# Lecture Notes: Reading a Nanobody Interface on a Ribosomal Subunit Interface Protein

The target is a ribosomal subunit interface protein from an unclassified member of Candidatus Peregrinibacteria.

Target sequence: MEIQFFHKNLSEAEGAFFDEYVNQKTDSITSLLTKFASDAVLLTISAEKFEKHDAFEVEFLLKLPAKTLLSKEASHSINKAVDLSRDRLLSQVKKYMAHLRKDRSHKSLRKTEIEAPVEITQ

Starting nanobody sequence: EVQLVESGGGLVQPGGSLRLSCVGSGRGFRNGSVGWYRQAPGQEPEFLARIFSNGRTKYADSVKGRFTISRDLAKSTVYLQMDYLKPEDTAVYYCNAIDAERMEEAWGQGTQVTVSS

This is the structural model for those sequences.
């Protein structure tokens, strides 16, 4: 799985702290997505500092083959904003994966036929 | 409390190579990220590279392709391999360790690198 980090209005030091904390807190998400090919999943994690409010906003954007999931939370603590946003995304991932399991238990071949890339188109 | 010791600095000719070591102790070193910075006289400190606790790396554009950061957890050591050195690389090099959960950092005392013919 590819993970990308973005910063807006963070100092170099704030960015380093953010990146390290986030790197420690994403395993719970990535462990639920191991059934997808590594090049089929993109996780983008962004932090923005709002100096007027003395606050940080953290966004997790997860692109899956058939779904995009998004969470965004703000806090005066960047670590808290990360935790809140990660937990919100994790809840969405668990719901989505449970939905996919139910579809498979009904023996739907539609997913395989629909998801096949249109290899003859440009 | 994290303690860091840099070594491996010295005099090297332009185009040469040098490997710096940052030996660390304490919780923030093993479970945190470690970065390299440099400061030349009369200049602000410059970020060079960082290795995160999960093994990911980040490089400043000024050194990308010439410098390589790596970690040996068994030796509690982070390395900076510097290739194709230029006179502009002359500076004191510092390592930095971050414990992001505690919002704490530590710095080494620095090691001098001089690139001159």
């Amino acid at each position: 799985m590819e993970i990308q980090f973005f910063h807006k209005n963070l100092s170099e030091a704030e960015g380093a702290f953010f990146d390290e904390y986030v790197n420690q807190k994403t395993d719970s998400i990535t462990s639920l997505l191991t059934k997808f090919a590594s090049d089929a999943v993109l996780l983008t994690i962004s932090a923005e500092k709002f100096e007027k409010h003395d606050a940080f906003e953290v966004e997790f954007l997860l692109k899956l083959p058939a779904k995009t999931l998004l969470s965004k939370e703000a806090s005066h603590s960047i670590n808290k904003a990360v935790d809140l946003s990660r937990d919100r995304l994790l809840s969405q991932v668990k719901k989505y994966m449970a939905h996919l399991r139910k579809d498979r238990s009904h023996k739907s071949l539609r997913k395989t036929e629909i998801e096949a890339p249109v290899e003859i188109t440009q | 409390e994290v303690q860091l010791v840099e070594s491996g600095g010295g005099l090297v000719q332009p185009g040469g190579s040098l490997r710096l070591s940052c030996v660390g102790s304490g919780r923030g070193f093993r479970n945190g990220s470690v970065g390299w910075y440099r400061q030349a006289p009369g200049q602000e400190p410059e970020f060079l590279a960082r290795i995160f606790s999960n093994g990911r790396t980040k490089y400043a554009d000024s050194v990308k392709g010439r410098f390589t950061i790596s970690r040996d957890l068994a030796k509690s050591t982070v390395y900076l391999q510097m290739d194709y050195l230029k006179p502009e690389d002359t500076a004191v090099y510092y390592c930095n360790a971050i414990d992001a959960e505690r919002m704490e950092e530590a710095w080494g005392q620095g090691t001098q690198v001089t690139v001159s013919s």

A structure prediction model supplies every structure here, and its confidence in the interface is the basis for every outcome, so nothing below is a laboratory measurement.

## Mutant 1: p.Phe52Thr with p.Ile98Ala

The starting design is the current lead. Together, p.Phe52Thr and p.Ile98Ala likely make the binder, relative to that lead, a much looser one, by prediction. The lead is unchanged. In the lead, the binder's Phe52, in CDR2, lies against target residues Asp19 and Glu20, while its Ile98, in CDR3, covers target Ala16 and Phe17. For the mutant, the model settles on no reliable placement of either new side chain. Both substitutions remove hydrophobic bulk, which may be the problem, but the pair cannot tell us which loss matters more.

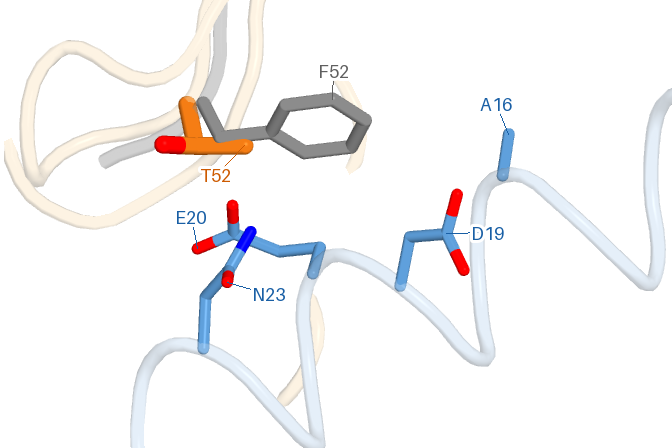
Close-up of p.Phe52Thr, with the variant laid onto the earlier design's pose; the old side chain is gray, the new one orange, and target residues Ala16, Asp19, Glu20 and Asn23 are blue. Only one of the repeated predictions is pictured each time, with dashes for its possible hydrogen bonds; a bond that most other predictions lack is treated as absent in the text.

## Mutant 2: p.Asn31Ile with p.Phe52Tyr

I'd call p.Asn31Ile plus p.Phe52Tyr a predicted winner for binding the target, and this mutant becomes the current lead. The binder's Asn31, in CDR1, makes only faint contact with target Glu20 and Gln24, and Ile31 makes no steady contact at all. At position 52, Tyr keeps the contacts of Phe with target Asp19 and Glu20, reaches target Asn23 as well, and hydrogen-bonds to Asp19. The binder's Ile98 also gains contact with target Glu20. The added hydroxyl plausibly suits this polar, acidic patch, though the two substitutions arrive together and the credit stays shared.

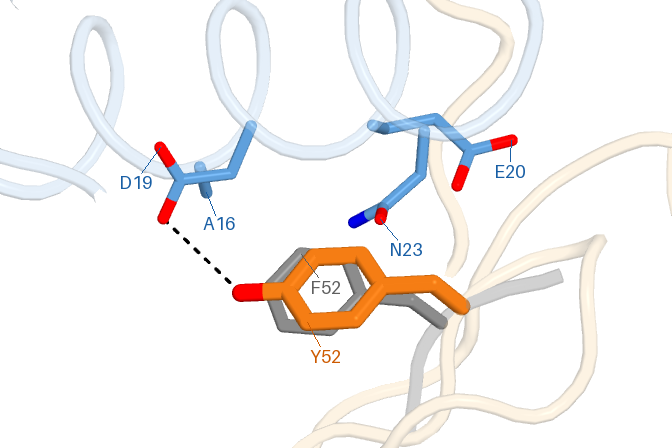
Close-up of p.Phe52Tyr with target residues Ala16, Asp19, Glu20 and Asn23.

## Mutant 3: p.Ser53Tyr

The CDR2 substitution p.Ser53Tyr in the binder is predicted to weaken binding to the target, so the current lead stays. Ser53 hydrogen-bonds to target Glu20 twice over, once through its backbone and once through its side chain. Tyr53 keeps the backbone bond, loses the side-chain bond, and rests its ring on target Gln24. Tyr has a hydroxyl too, but it sits at the far end of a large ring, so it probably cannot stand in for the compact one of Ser.

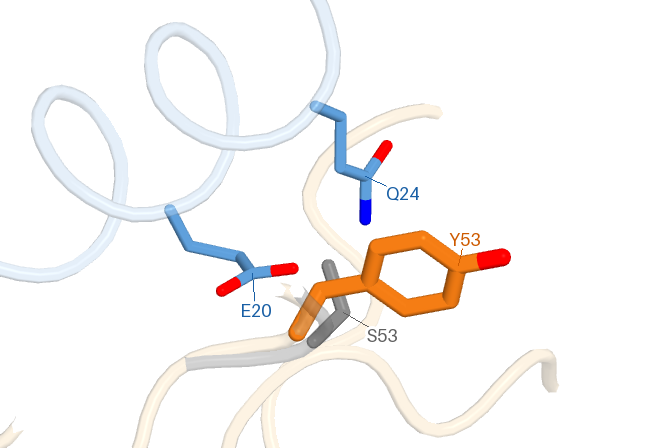
Close-up of p.Ser53Tyr with target residues Glu20 and Gln24.

## Mutant 4: p.Tyr52Ser

On the matter of p.Tyr52Ser, binding is predicted to suffer badly, and the current lead is kept. Tyr52 bonds to target Asp19 and covers Asp19, Glu20 and Asn23; Ser52 only grazes Glu20. The whole modelled pose shifts. The binder's Arg50 picks up a salt bridge with target Glu12, but the binder's Asn54 loses its hold on target Asn23, and Arg56 loses its hydrogen bond to the backbone of target Ile3. Ser retains a hydroxyl but lacks the ring, which suggests that aromatic size is needed here.

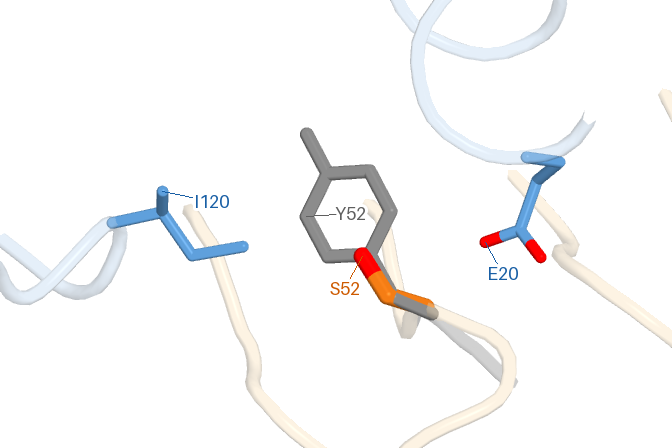
Close-up of p.Tyr52Ser, with the old binder laid onto the new pose, showing target residues Glu20 and Ile120.

## Mutant 5: p.Ala100Thr

Incorporating p.Ala100Thr will, by prediction, reduce affinity sharply, so the lead does not move. Ala100, in CDR3, sits against target Glu20 and Tyr21, and its backbone hydrogen-bonds to target Asn79. Thr100 touches more of the target, adding Phe17 and a hydrogen bond to Gln24, yet the backbone bond to Asn79 disappears and the neighbouring Glu101 of the binder loses its contact with target Tyr21. The extra bulk of Thr may disturb a closely fitted stretch of the loop.

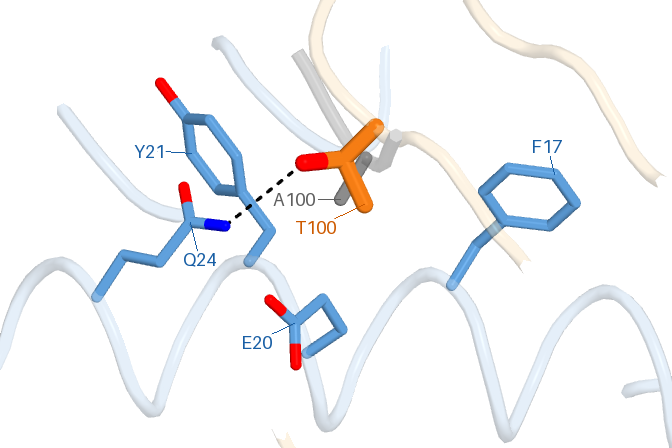
Close-up of p.Ala100Thr with target residues Phe17, Glu20, Tyr21 and Gln24.

## Mutant 6: p.Ala100Gly

Once p.Ala100Gly is in the sequence, affinity is predicted to be lower, and the lead holds. The same position now goes smaller instead of larger. Gly100 keeps the backbone hydrogen bond to target Asn79 but gives up the contacts with target Glu20 and Tyr21. The binder's Arg56 also loses a hydrogen bond to target Asn23. The missing methyl group, and perhaps the added flexibility of Gly, could account for the loss.

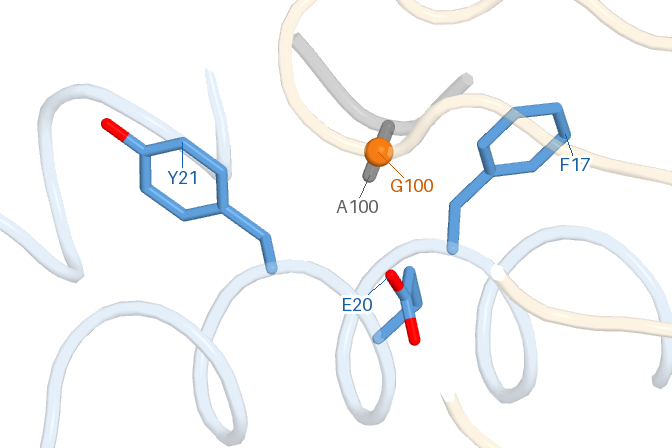
Close-up of p.Ala100Gly with target residues Phe17, Glu20 and Tyr21.

## Mutant 7: p.Ser53Thr with p.Glu105Leu

The combination of p.Ser53Thr and p.Glu105Leu likely makes a far looser binder than the current lead, in the model's estimate, and is not carried forward. Thr53 preserves both hydrogen bonds to target Glu20. Glu105, late in CDR3, lies against target Phe17, whereas Leu105 turns to target Glu12 and Ala13. Elsewhere in the binder, Arg50 loses target Ala16, Arg56 loses the backbone of target Ile3, and Ala100 loses target Glu20. The contacts hint that trouble starts at 105, where Leu places a greasy side chain beside an acidic residue, but the pair does not prove it.

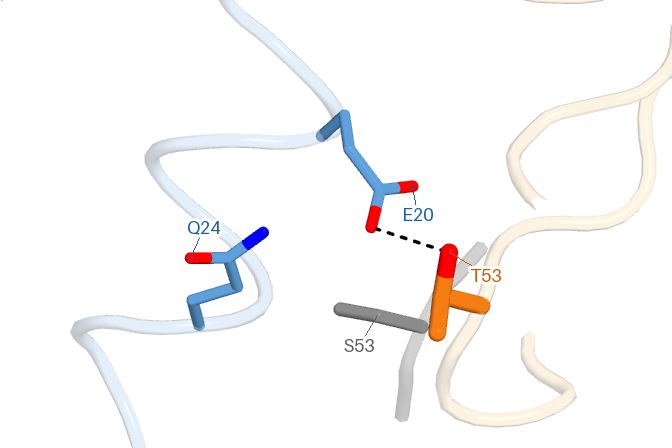
Close-up of p.Ser53Thr with target residues Glu20 and Gln24.

## Mutant 8: p.Asn54Gly

I'd call p.Asn54Gly a loser for binding the target, as far as the prediction goes, and the lead stays put. In CDR2, the side chain of Asn54 hydrogen-bonds to both the backbone and the side chain of target Asn23 while also resting against it. Gly54 has no steady contact with the target. With no side chain, Gly cannot offer the polar amide that probably makes Asn useful here.

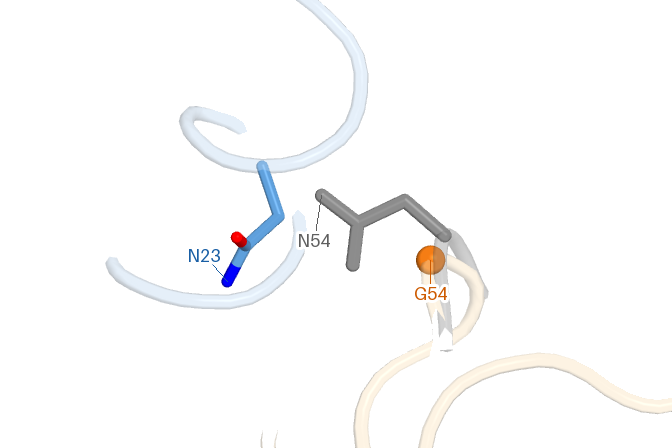
Close-up of p.Asn54Gly with target residue Asn23.

## Mutant 9: p.Glu105Ser

The CDR3 substitution p.Glu105Ser in the binder is expected to weaken binding to the target greatly, leaving the current lead in place. This tests position 105 alone. Glu105 lies along target Phe17, and Ser105 makes only slight contact with it. Ser is shorter and uncharged, so lost reach is a reasonable explanation, although so small a change in contacts hardly accounts for so large a drop.

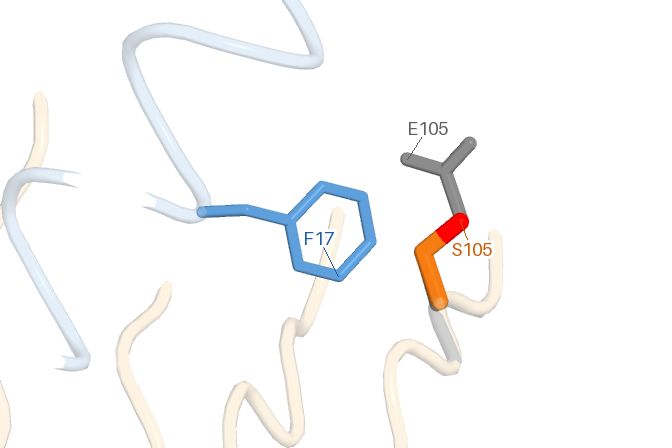
Close-up of p.Glu105Ser with target residue Phe17.

## Mutant 10: p.Ser53Ala

On the matter of p.Ser53Ala, binding suffers heavily in the prediction, and the lead is retained. Ala53 keeps the backbone hydrogen bond to target Glu20 but has no hydroxyl to make the side-chain bond. The binder's Ile98 also loses its contact with Glu20. Since Ser and Ala are nearly the same size, the hydroxyl itself appears to matter.

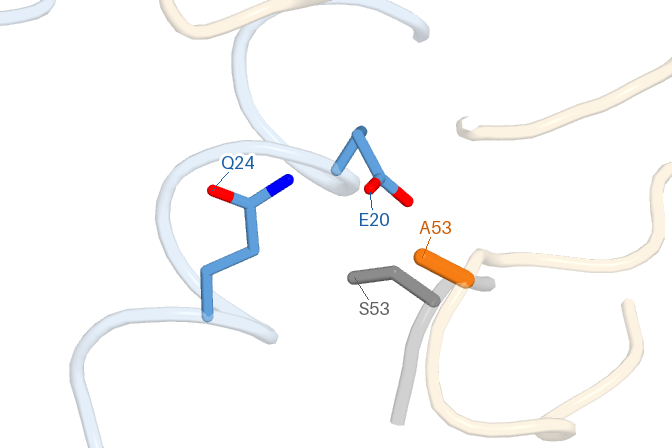
Close-up of p.Ser53Ala with target residues Glu20 and Gln24.

## Mutant 11: p.Ile31Asn with p.Ala100Gln

Incorporating p.Ile31Asn and p.Ala100Gln will, the model predicts, reduce affinity by a wide margin; the lead is unchanged. The first substitution restores the starting residue at a position where Ile31 has no steady target contact. The second puts a long polar side chain where Ala100 meets target Glu20 and Tyr21 and bonds through its backbone to Asn79. No trustworthy placement emerges for either new residue. Crowding by Gln is a plausible cause, but the pair leaves it unproven.

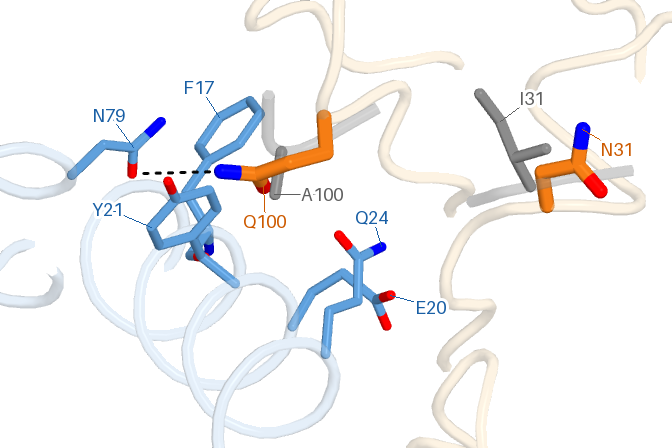
Close-up of p.Ala100Gln and p.Ile31Asn with target residues Phe17, Glu20, Tyr21, Gln24 and Asn79.

## Mutant 12: p.Ser53Phe with p.Ala100Val

Once p.Ser53Phe and p.Ala100Val are in the sequence, affinity is predicted to be much lower, and the lead remains. Phe53 cannot form the side-chain hydrogen bond that Ser53 makes to target Glu20, and Val100 is bulkier than the Ala beside target Glu20 and Tyr21. The model again gives no dependable pose for either residue, so their separate shares stay unknown.

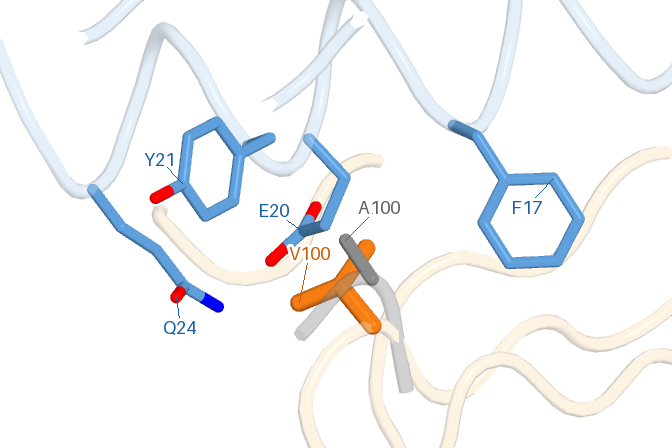
Close-up of p.Ala100Val with target residues Phe17, Glu20, Tyr21 and Gln24.

## Mutant 13: p.Ser33Ala

The substitution p.Ser33Ala likely makes a tighter binder than the current lead, by prediction, and takes over as the lead. Ser33, in CDR1, sits against target Glu20, and Ala33 does the same. The binder's Arg50 loses its contact with target Ala16, so the contacts do not explain the gain. One possibility is that the hydroxyl of Ser33, which makes no hydrogen bond to the target, is costly to bury.

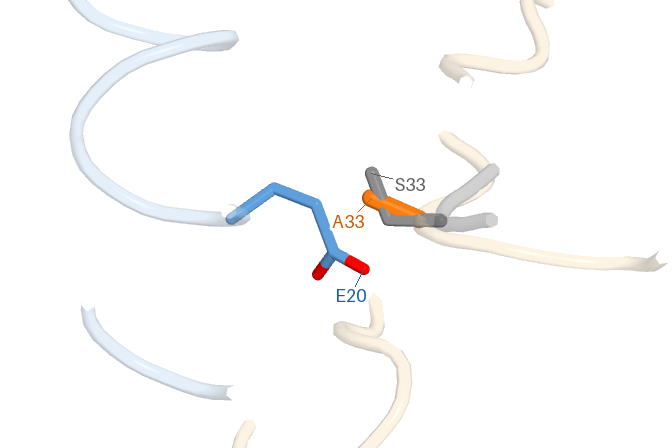
Close-up of p.Ser33Ala with target residue Glu20.

## Mutant 14: p.Tyr52Asn with p.Asn54Gln

I'd call p.Tyr52Asn plus p.Asn54Gln a clear predicted loser for binding the target, and the lead stands. Asn52 lacks the ring that Tyr52 lays over target Asp19, Glu20 and Asn23. Gln54 keeps an amide but carries it on a longer chain than the Asn that grips target Asn23. Neither new side chain gets a reliable position, and the blame cannot be divided.

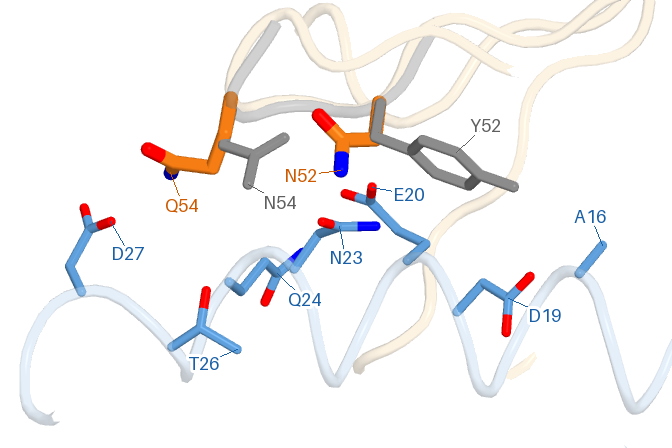
Close-up of p.Tyr52Asn and p.Asn54Gln, with the variant laid onto the earlier design's pose, showing target residues Ala16, Asp19, Glu20, Asn23, Gln24, Thr26 and Asp27.

## Mutant 15: p.Glu101Ser

The CDR3 substitution p.Glu101Ser in the binder is predicted to weaken binding to the target, and the lead carries on. Glu101 rests on target Tyr21; Ser101 has only passing contact with target Tyr21, Gln24 and Asn79. The binder's Arg50 regains target Ala16, but its Tyr52, Asn54 and Arg56 each lose a contact with target Asn23. The shorter Ser side chain probably covers Tyr21 less well.

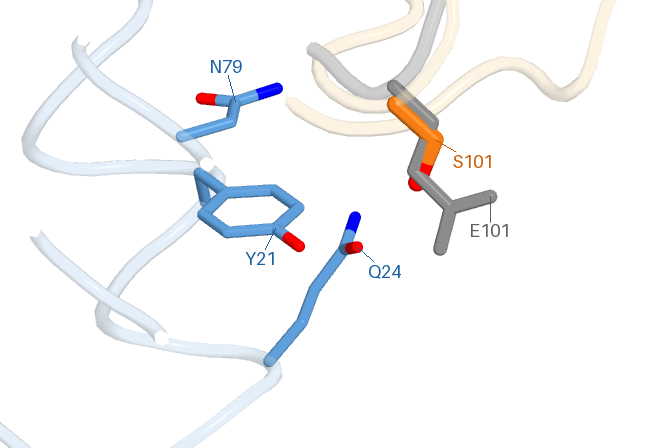
Close-up of p.Glu101Ser with target residues Tyr21, Gln24 and Asn79.

## Mutant 16: p.Asn54Gly, on the Ala33 lead

On the matter of p.Asn54Gly, now made alongside Ala33, binding is predicted to suffer severely, and the lead is kept. As before, Gly54 loses every steady contact with target Asn23. In the binder's CDR3, Ala100 also loses target Phe17 and Glu101 loses target Tyr21, while Arg50 regains Ala16. The missing amide remains the likeliest reason.

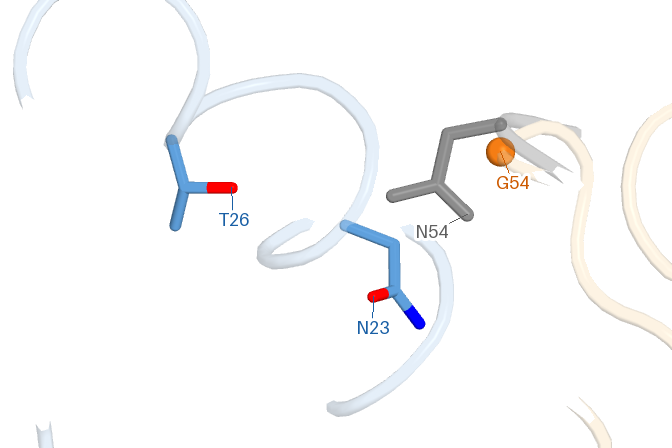
Close-up of p.Asn54Gly with target residues Asn23 and Thr26.

## The Final Design

The best design overall is mutant 13, which carries p.Asn31Ile, p.Ser33Ala and p.Phe52Tyr. It is predicted to bind far better than the starting nanobody.

Final nanobody sequence: EVQLVESGGGLVQPGGSLRLSCVGSGRGFRIGAVGWYRQAPGQEPEFLARIYSNGRTKYADSVKGRFTISRDLAKSTVYLQMDYLKPEDTAVYYCNAIDAERMEEAWGQGTQVTVSS

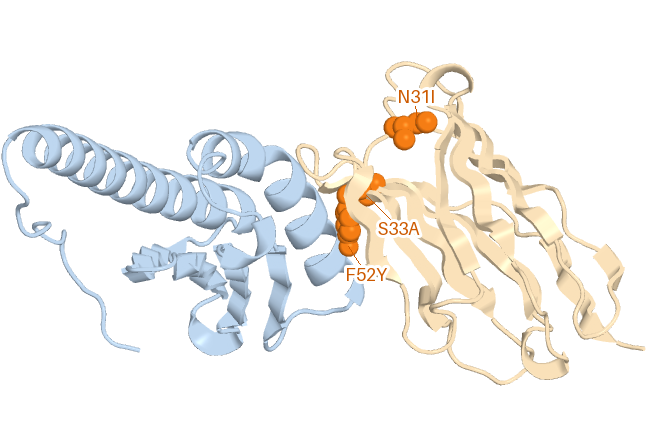
The whole final complex, with the target in pale blue, the binder in pale orange, and the side chains that differ from the start as orange spheres.

## What This Target Wants from a Binder

The predictions favor a binder whose CDR2 and CDR3 grip the target's helical stretch from Ala16 to Asn23. At position 52 they favor Tyr, a ring with a hydroxyl, over the small Ser; its edge over Phe is less certain, because that change came with Ile31. Position 53 favors Ser, whose hydroxyl reaches target Glu20: Ala and Tyr each lose alone, while Thr and Phe were tried only in pairs. Position 54 favors Asn to hold target Asn23, since Gly loses in both leads.

In CDR3, position 100 favors Ala, with Gly too small and Thr apparently too large. Glu is favored at 101, against target Tyr21, and at 105, against target Phe17; Ser loses at both. In CDR1, position 33 favors Ala over Ser.

What to avoid, then, is trimming side chains that cover the helix, crowding position 100, or giving up the polar groups at 53 and 54. Ile98 appears to help by covering target Ala16 and Phe17, but it was only ever changed together with position 52, so its own importance remains open.